# Mutating a nanobody against a TIGR01244 family phosphatase

The site on this TIGR01244 family phosphatase from Pseudomonadota poses a problem of mixed chemistry. An alanine-rich helix and nearby nonpolar side chains offer surface to bury, while the adjoining loops present charges and backbone groups that need polar partners if they are shielded from water. A nanobody has to satisfy both with its three binding loops, CDR1 to CDR3. All structures here are models, and every statement about binding comes from computation rather than experiment.

Target sequence: MSEKPDETQWKAVTDDFAVMGQLQPGDIDALAAAGFGAIICNRPDGEAPDEPQFDAIGEAARNAGLQARYIPVSNQVGLTPENVADMKAALAELPKPVLAYCRSGARSAKLYEAAQG

Starting nanobody: EVQLQASGGGFVQPGGSLRLSCAASGYTFSIFTMGWFRQAPGKEREFVSAIGWRSSGTTYYADSVKGRFTISRDNSKNTVYLQMNSLRAEDTATYYCAPARITGSGEPVGNPDYWGQGTQVTVSS

Co-folded model of the target and the binder:
């Protein structure tokens, strides 16, 4: 099996939405170049102390001309009526395509699916 | 350094056809939504068409080109195409490709920080 480096680290969920694992502020310019209009952070601040908190990602997004939203989903509590409603509202408002992230992208994908229903 | 190379322009009579190509290189992440934009002399750049990442992805067209232009992409070649049929004099412009965003109201917009070089399309009798 030929294993070629995948230059695409985001994974498309729909034509308007992709997920990814943890972002760094330095990723944001490249995501803007890839055409994303908005970033959604689904990883609660403090979950991984050595990773950037939302403020750093949000600042990088604003500097690159992207919108950013913070809709945390903890692994312990999971999806709630509140974070599902927040996601629905964000998806209705934000420019597309939207990139959402958490540690691996899995919570982001689950929240997106719930927001569709 | 990211680059977008538009090609395939030329001179054509009204009613004729052209096919434009746009190849992307140097990108860290693949471009999700790609758009075609054009600029006629003395006018602002305007949206023409856009296409999402997936092969059956959503397509967008400006009203002025609906039914005449068809956008497509080949992700294996990092290339987006614009088939232009039934060309009119008012289609004369430099055509550019660029990443596109879809606003909350559903309107496609380009990101001017990422324009490549354009290709000239001239429609005249």
């Amino acid at each position: 099996m030929s294993e070629k480096p995948d230059e695409t680290q985001w994974k498309a969920v729909t034509d308007d939405f992709a997920v990814m694992g943890q972002l760094q502020p330095g990723d944001i310019d490249a995501l803007a170049a890839a055409g994303f209009g908005a970033i959604i952070c689904n990883r609660p601040d403090g979950e991984a102390p050595d990773e950037p908190q939302f403020d750093a990602i949000g600042e990088a997004a604003r500097n690159a001309g992207l919108q950013a939203r913070y809709i945390p989903v903890s692994n312990q509590v999971g999806l709630t009526p509140e974070n599902v409603a927040d996601m629905k509202a964000a998806l209705a408002e934000l420019p597309k395509p939207v990139l959402a992230y958490c540690r691996s992208g899995a919570r982001s994908a689950k929240l997106y699916e719930a927001a569709q229903g | 350094e990211v680059q977008l190379q538009a090609s395939g322009g030329g001179f054509v009579q009204p009613g004729g056809s052209l096919r434009l190509s746009c190849a992307a290189s140097g990108y860290t992440f693949s471009i999700f939504t790609m758009g075609w934009f054009r600029q006629a002399p003395g006018k602002e750049r305007e949206f023409v068409s856009a296409i999402g990442w997936r092969s059956s992805g959503t397509t967008y067209y400006a009203d002025s080109v609906k039914g005449r232009f068809t956008i497509s992409r080949d992700n294996s070649k990092n290339t987006v195409y614009l088939q232009m049929n039934s060309l009119r004099a008012e289609d004369t412009a430099t055509y550019y490709c660029a990443p596109a965003r879809i606003t909350g109201s559903g309107e496609p917009v380009g990101n001017p920080d990422y324009w490549g070089q354009g290709t000239q399309v001239t429609v005249s009798s």

Residues are numbered sequentially along each chain, without an antibody numbering scheme. Mutations are always in the nanobody, and each round starts from the best design so far.

## Round 1: Y27T/G104S

Y27 in CDR1 rests against target A33, and G104 in CDR3 grazes target E93 and P95. The double mutant ranks better than the starting design and is carried forward.

T27 has no lasting contact with the target, while S104 lightly brushes target E93, L94 and P95. Nanobody P99 now packs against target A33, and nanobody F32 loses its contact with target D16. The tyrosine appears dispensable, but neither mutation can be credited alone.

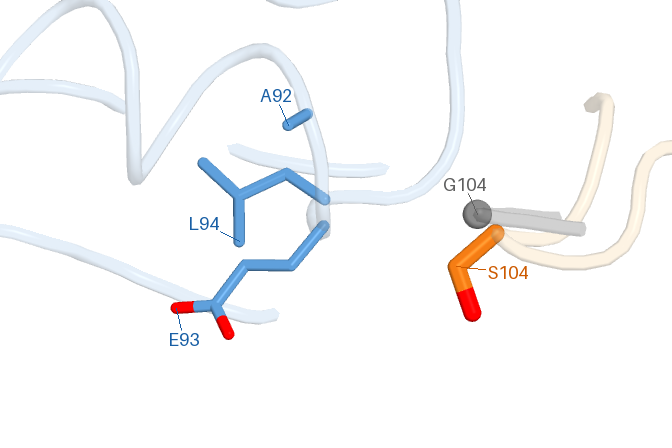
G104S beside target A92, E93 and L94, with the old residue in gray, the new one in orange and the target in blue. Dashes in these pictures mark polar contacts in a single prediction; the text goes by what most predictions agree on, which may be fewer bonds.

## Round 2: F32L

F32 in CDR1 packs against target W10, A12, D15, F36 and P97, and its backbone hydrogen-bonds to that of target A34. With leucine here, the design scores far below the best so far and is dropped.

The model finds no reliable binding pose. Leucine is still hydrophobic, so the likely shortfall is shape: a smaller, branched side chain may not span the surface that the flat ring covers.

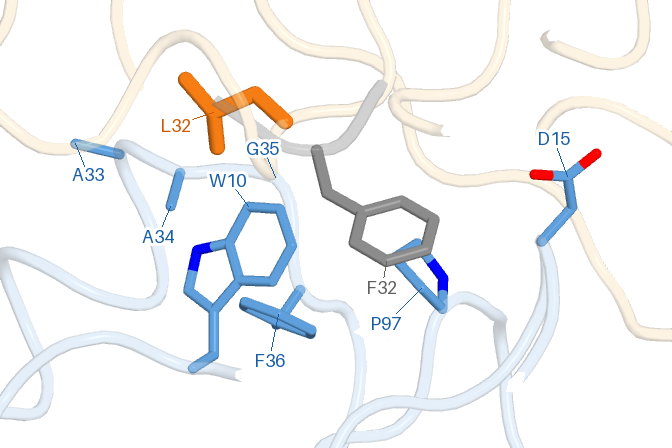
F32L laid onto the earlier pose, with target W10, D15, A33 to F36 and P97.

## Round 3: F29M

F29, also in CDR1, lies against target T8, Q9, W10, M20, A30 and L31. Methionine brings a large predicted loss, and F29 stays.

The variant cannot be placed on the target with confidence. A slim, flexible chain probably fills this largely nonpolar patch less well than a rigid ring.

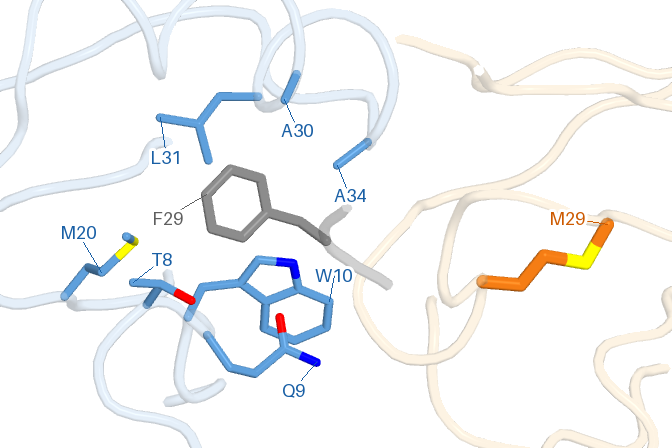
F29M overlaid on the earlier pose, among target T8, Q9, W10, M20, A30, L31 and A34.

## Round 4: A100W

A100 in CDR3 makes only glancing contact with target G35 and P97. The tryptophan variant underperforms badly in silico and is set aside.

No dependable pose emerges. Since the alanine contributes so little direct contact, the bulky indole may instead crowd its own loop and displace neighbors that do bind.

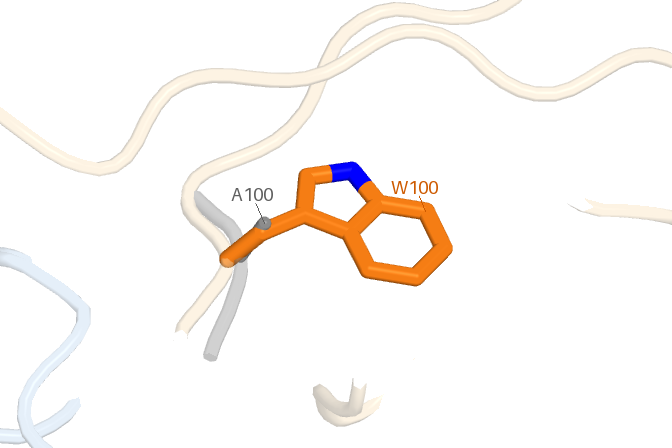
A100W laid onto the earlier pose, with no target residue close enough to draw.

## Round 5: N111V

N111 in CDR3 just reaches target A32 and A33. Valine is predicted to strengthen binding, and this variant becomes the best design so far.

V111 is likewise peripheral, skimming target A32 and G35, but nanobody R101 gains a hydrogen bond to the backbone of target G65. Valine may suit the nonpolar end of the helix better than an amide does, or it may help position CDR3.

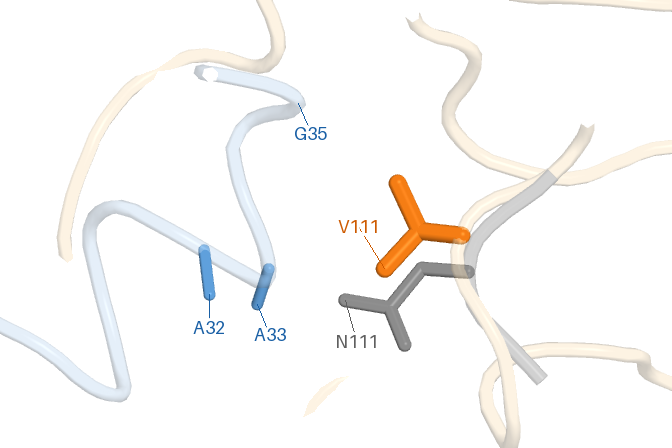
N111V near target A32, A33 and G35.

## Round 6: A100G

This mutation removes the methyl group of A100, which lies at the fringe of target G35 and P97. The design ranks far worse, so alanine is retained.

Its placement on the target is uncertain. Glycine allows more backbone conformations and may loosen CDR3. Taken with the tryptophan result, this suggests that the position needs a side chain but has limited room.

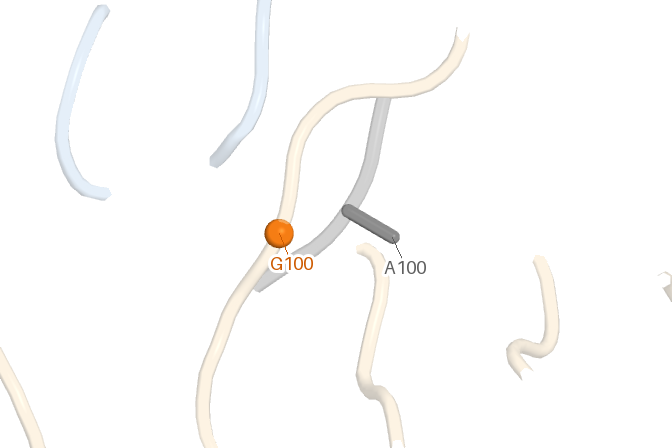
A100G, with no target residue near enough to be shown.

## Round 7: S104G/V111N

Both CDR3 positions revert to their starting residues. S104 lightly touches target E93, L94 and P95, and V111 does the same with target A32 and G35. The reversion scores below the best design so far and is not kept.

G104 makes no steady contact, and N111 only grazes target A32. Nanobody W53 gains packing against target A12, but nanobody R101 loses its hydrogen bond to the target G65 backbone. This agrees with round 5, though it leaves the separate value of S104 unresolved.

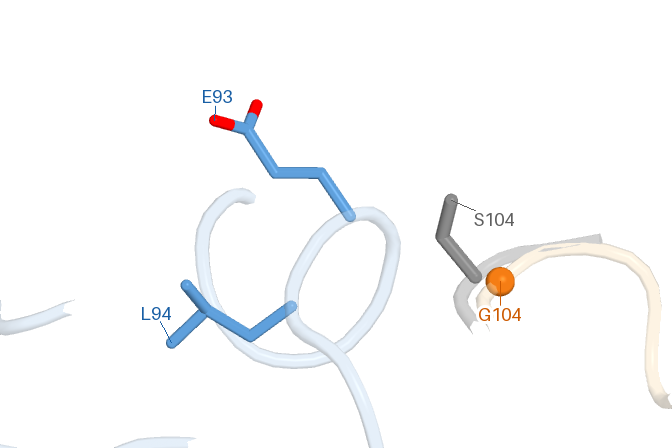
S104G next to target E93 and L94.

## Round 8: F32Y/G57D

F32 sits against target W10, A12, D15, F36 and P97 and shares a backbone hydrogen bond with target A34. G57 in CDR2 lies at the edge of target D15. The pair is predicted to weaken binding greatly and is discarded.

There is no trustworthy pose to inspect. The tyrosine hydroxyl could be buried without a partner, or the new aspartate could repel target D15. The two effects cannot be separated here.

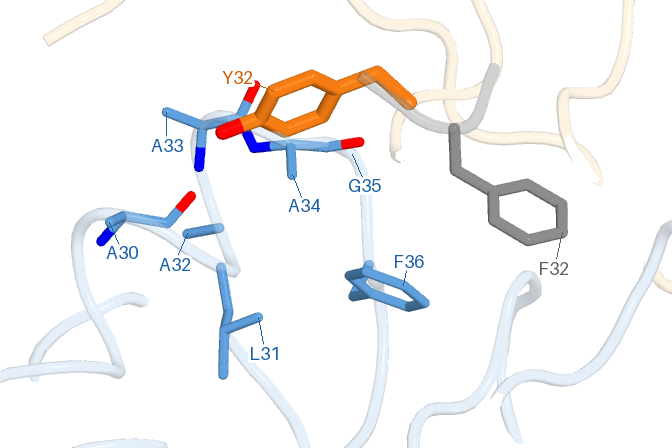
F32Y superimposed on the earlier pose, beside target A30 to F36.

## Round 9: I102A

I102 in CDR3 forms a backbone-to-backbone hydrogen bond with target K96. Shortening it to alanine gives a large predicted loss, and isoleucine remains.

The variant has no well-defined pose. Alanine could make the same hydrogen bond, so that contact does not explain the result. The β-branched isoleucine may help hold the backbone in the shape needed for pairing.

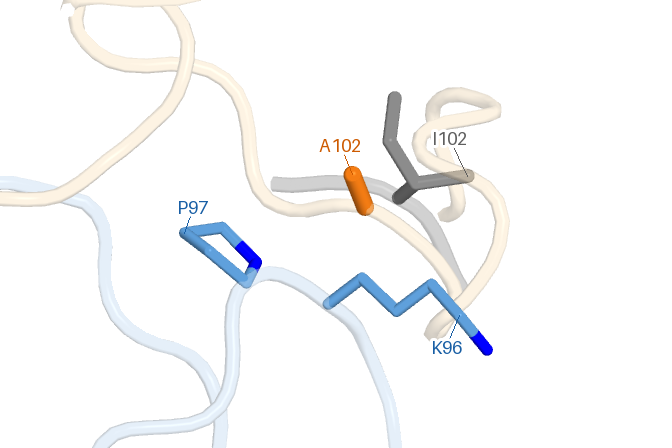
I102A laid onto the earlier pose, near target K96 and P97.

## Round 10: F29I

F29 now nestles among target Q9, W10, M20, D27, A30 and L31. The isoleucine variant scores far below the best design so far and goes no further.

As with methionine, the model settles on no convincing pose. Neither a flexible nor a branched hydrophobic residue replaces phenylalanine, which suggests that the size and flatness of the ring matter.

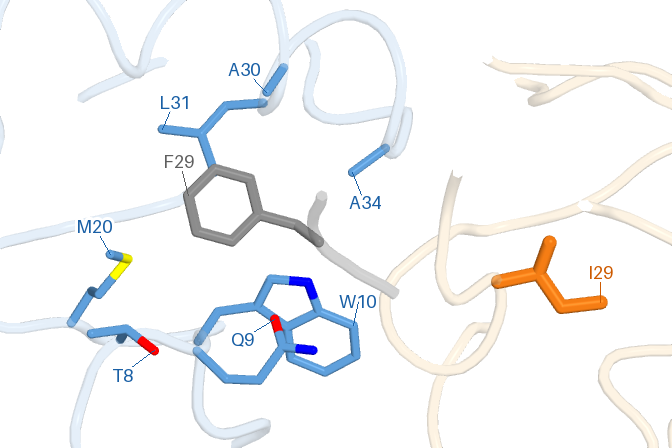
F29I overlaid on the earlier pose, with target T8, Q9, W10, M20, A30, L31 and A34.

## Round 11: P99V

P99, near the start of CDR3, packs against target A33. Valine ranks far worse, so the proline is kept.

The modelled complex becomes unreliable. Valine could offer similar nonpolar contact, so the more likely cost is losing the proline ring's restraint on the loop backbone.

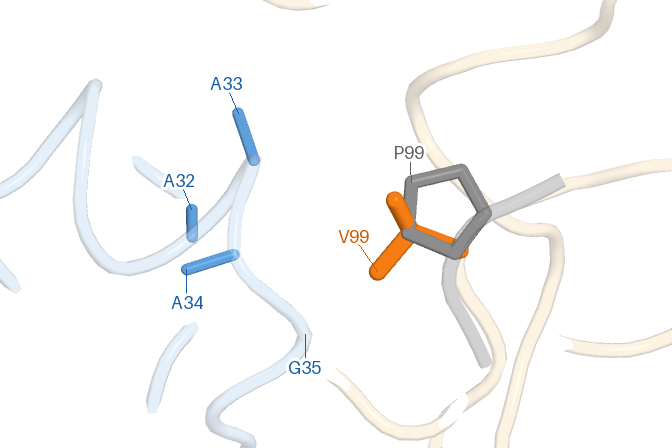
P99V superimposed on the earlier pose, beside target A32 to G35.

## Round 12: Y114I

Y114, at the other end of CDR3, also leans on target A33. The isoleucine variant ranks about level with the best design so far and is not adopted.

I114 keeps the contact with target A33. Covering this small methyl group apparently requires no aromatic ring.

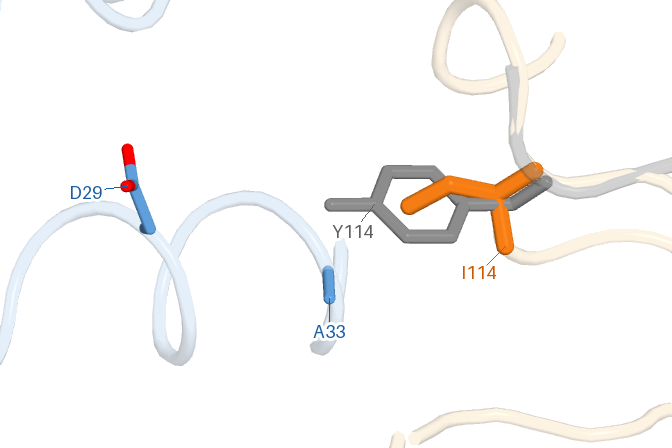
Y114I near target D29 and A33.

## Round 13: A100T

A100 still only skirts target G35 and P97. Threonine outperforms it in silico and is carried forward.

T100 makes the same faint contacts, while nanobody R54 in CDR2 gains a backbone hydrogen bond to target D15. The local contacts do not explain the gain. A compact β-branched residue may steady the loop, avoiding both the freedom of glycine and the bulk of tryptophan.

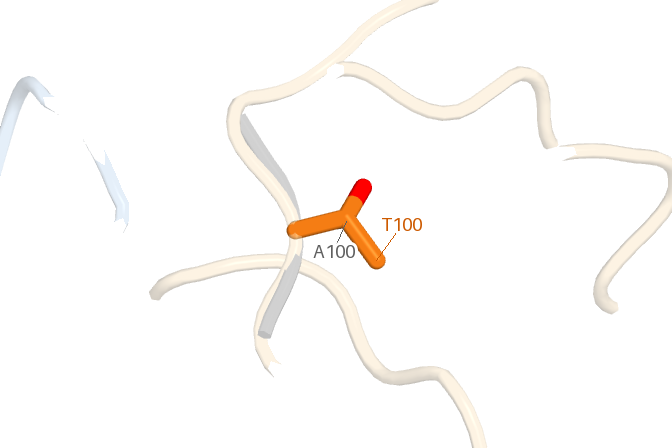
A100T, with no target residue within drawing range.

## Round 14: R54Q/I102L

R54 hydrogen-bonds to the backbone of target V13, packs against target T14 and D15, and bonds to D15 through its own backbone. I102 pairs with the backbone of target K96. Together the mutations give a large predicted loss, and neither is kept.

L102 preserves the backbone pairing. Q54 retains only packing against target D15, and nanobody T58 also loses its backbone hydrogen bond to that residue. The eroded polar network points toward R54Q, which also removes a positive charge beside an aspartate, but I102L may contribute.

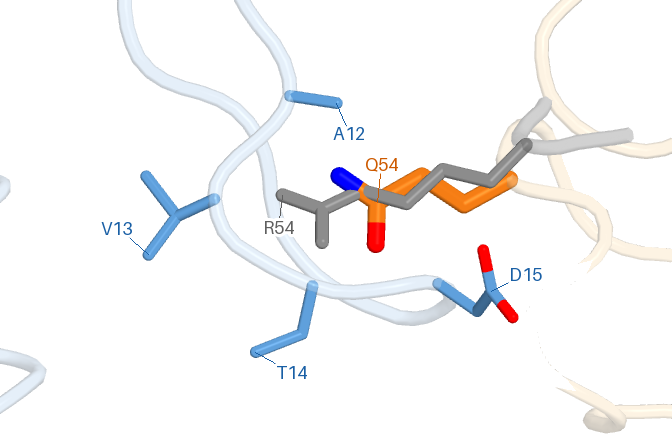
R54Q alongside target A12, V13, T14 and D15.

## Round 15: F32L

Leucine is tried again, now with V111 and T100 present. F32 packs against target W10, A12, D15, A18, F36 and P97 and keeps its backbone bond to target A34. The variant ranks far worse and is dropped.

Once more no credible pose is found, so the CDR3 changes do not appear to compensate for losing the ring.

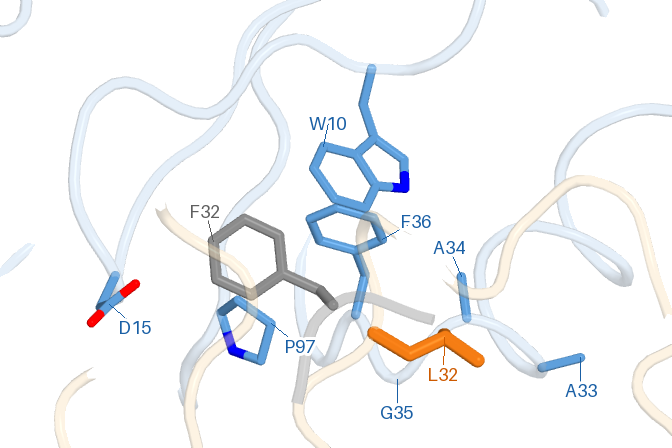
F32L laid onto the earlier pose, among target W10, D15, A33 to F36 and P97.

## The resulting design

The best design overall is that of round 13, which carries Y27T/A100T/G104S/N111V. It ranks far better than the start, and its interface is predicted with confidence.

Final nanobody: EVQLQASGGGFVQPGGSLRLSCAASGTTFSIFTMGWFRQAPGKEREFVSAIGWRSSGTTYYADSVKGRFTISRDNSKNTVYLQMNSLRAEDTATYYCAPTRITSSGEPVGVPDYWGQGTQVTVSS

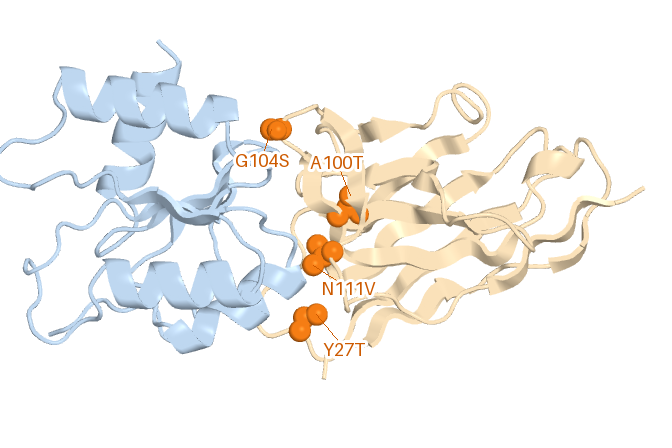
The final complex, with the target in pale blue, the nanobody in pale orange and the side chains that differ from the start as orange spheres.

## What this target wants from a binder

The predictions favor phenylalanine at nanobody positions 29 and 32, on either side of target W10. F29 covers target M20, A30 and L31, while F32 reaches target A12, F36 and P97. Every aliphatic replacement tried at these positions brings a large predicted loss.

Around this core, the models favor polar contacts with target D15 from nanobody W53, R54 and T58. They also favor backbone bonding, from nanobody R101 to target F36 and G65 and from nanobody I102 to target K96. Replacing R54 or placing an acid near target D15 looks risky, although each was tested only alongside another mutation.

In CDR3, the preferred residues are ones likely to restrain the loop: P99, T100, I102 and V111. The predictions argue against glycine or tryptophan at 100, valine at 99 and alanine at 102, while position 114 accepts either tyrosine or isoleucine. The predicted gains all come from mutations at the margins of the interface, with the aromatic core left intact.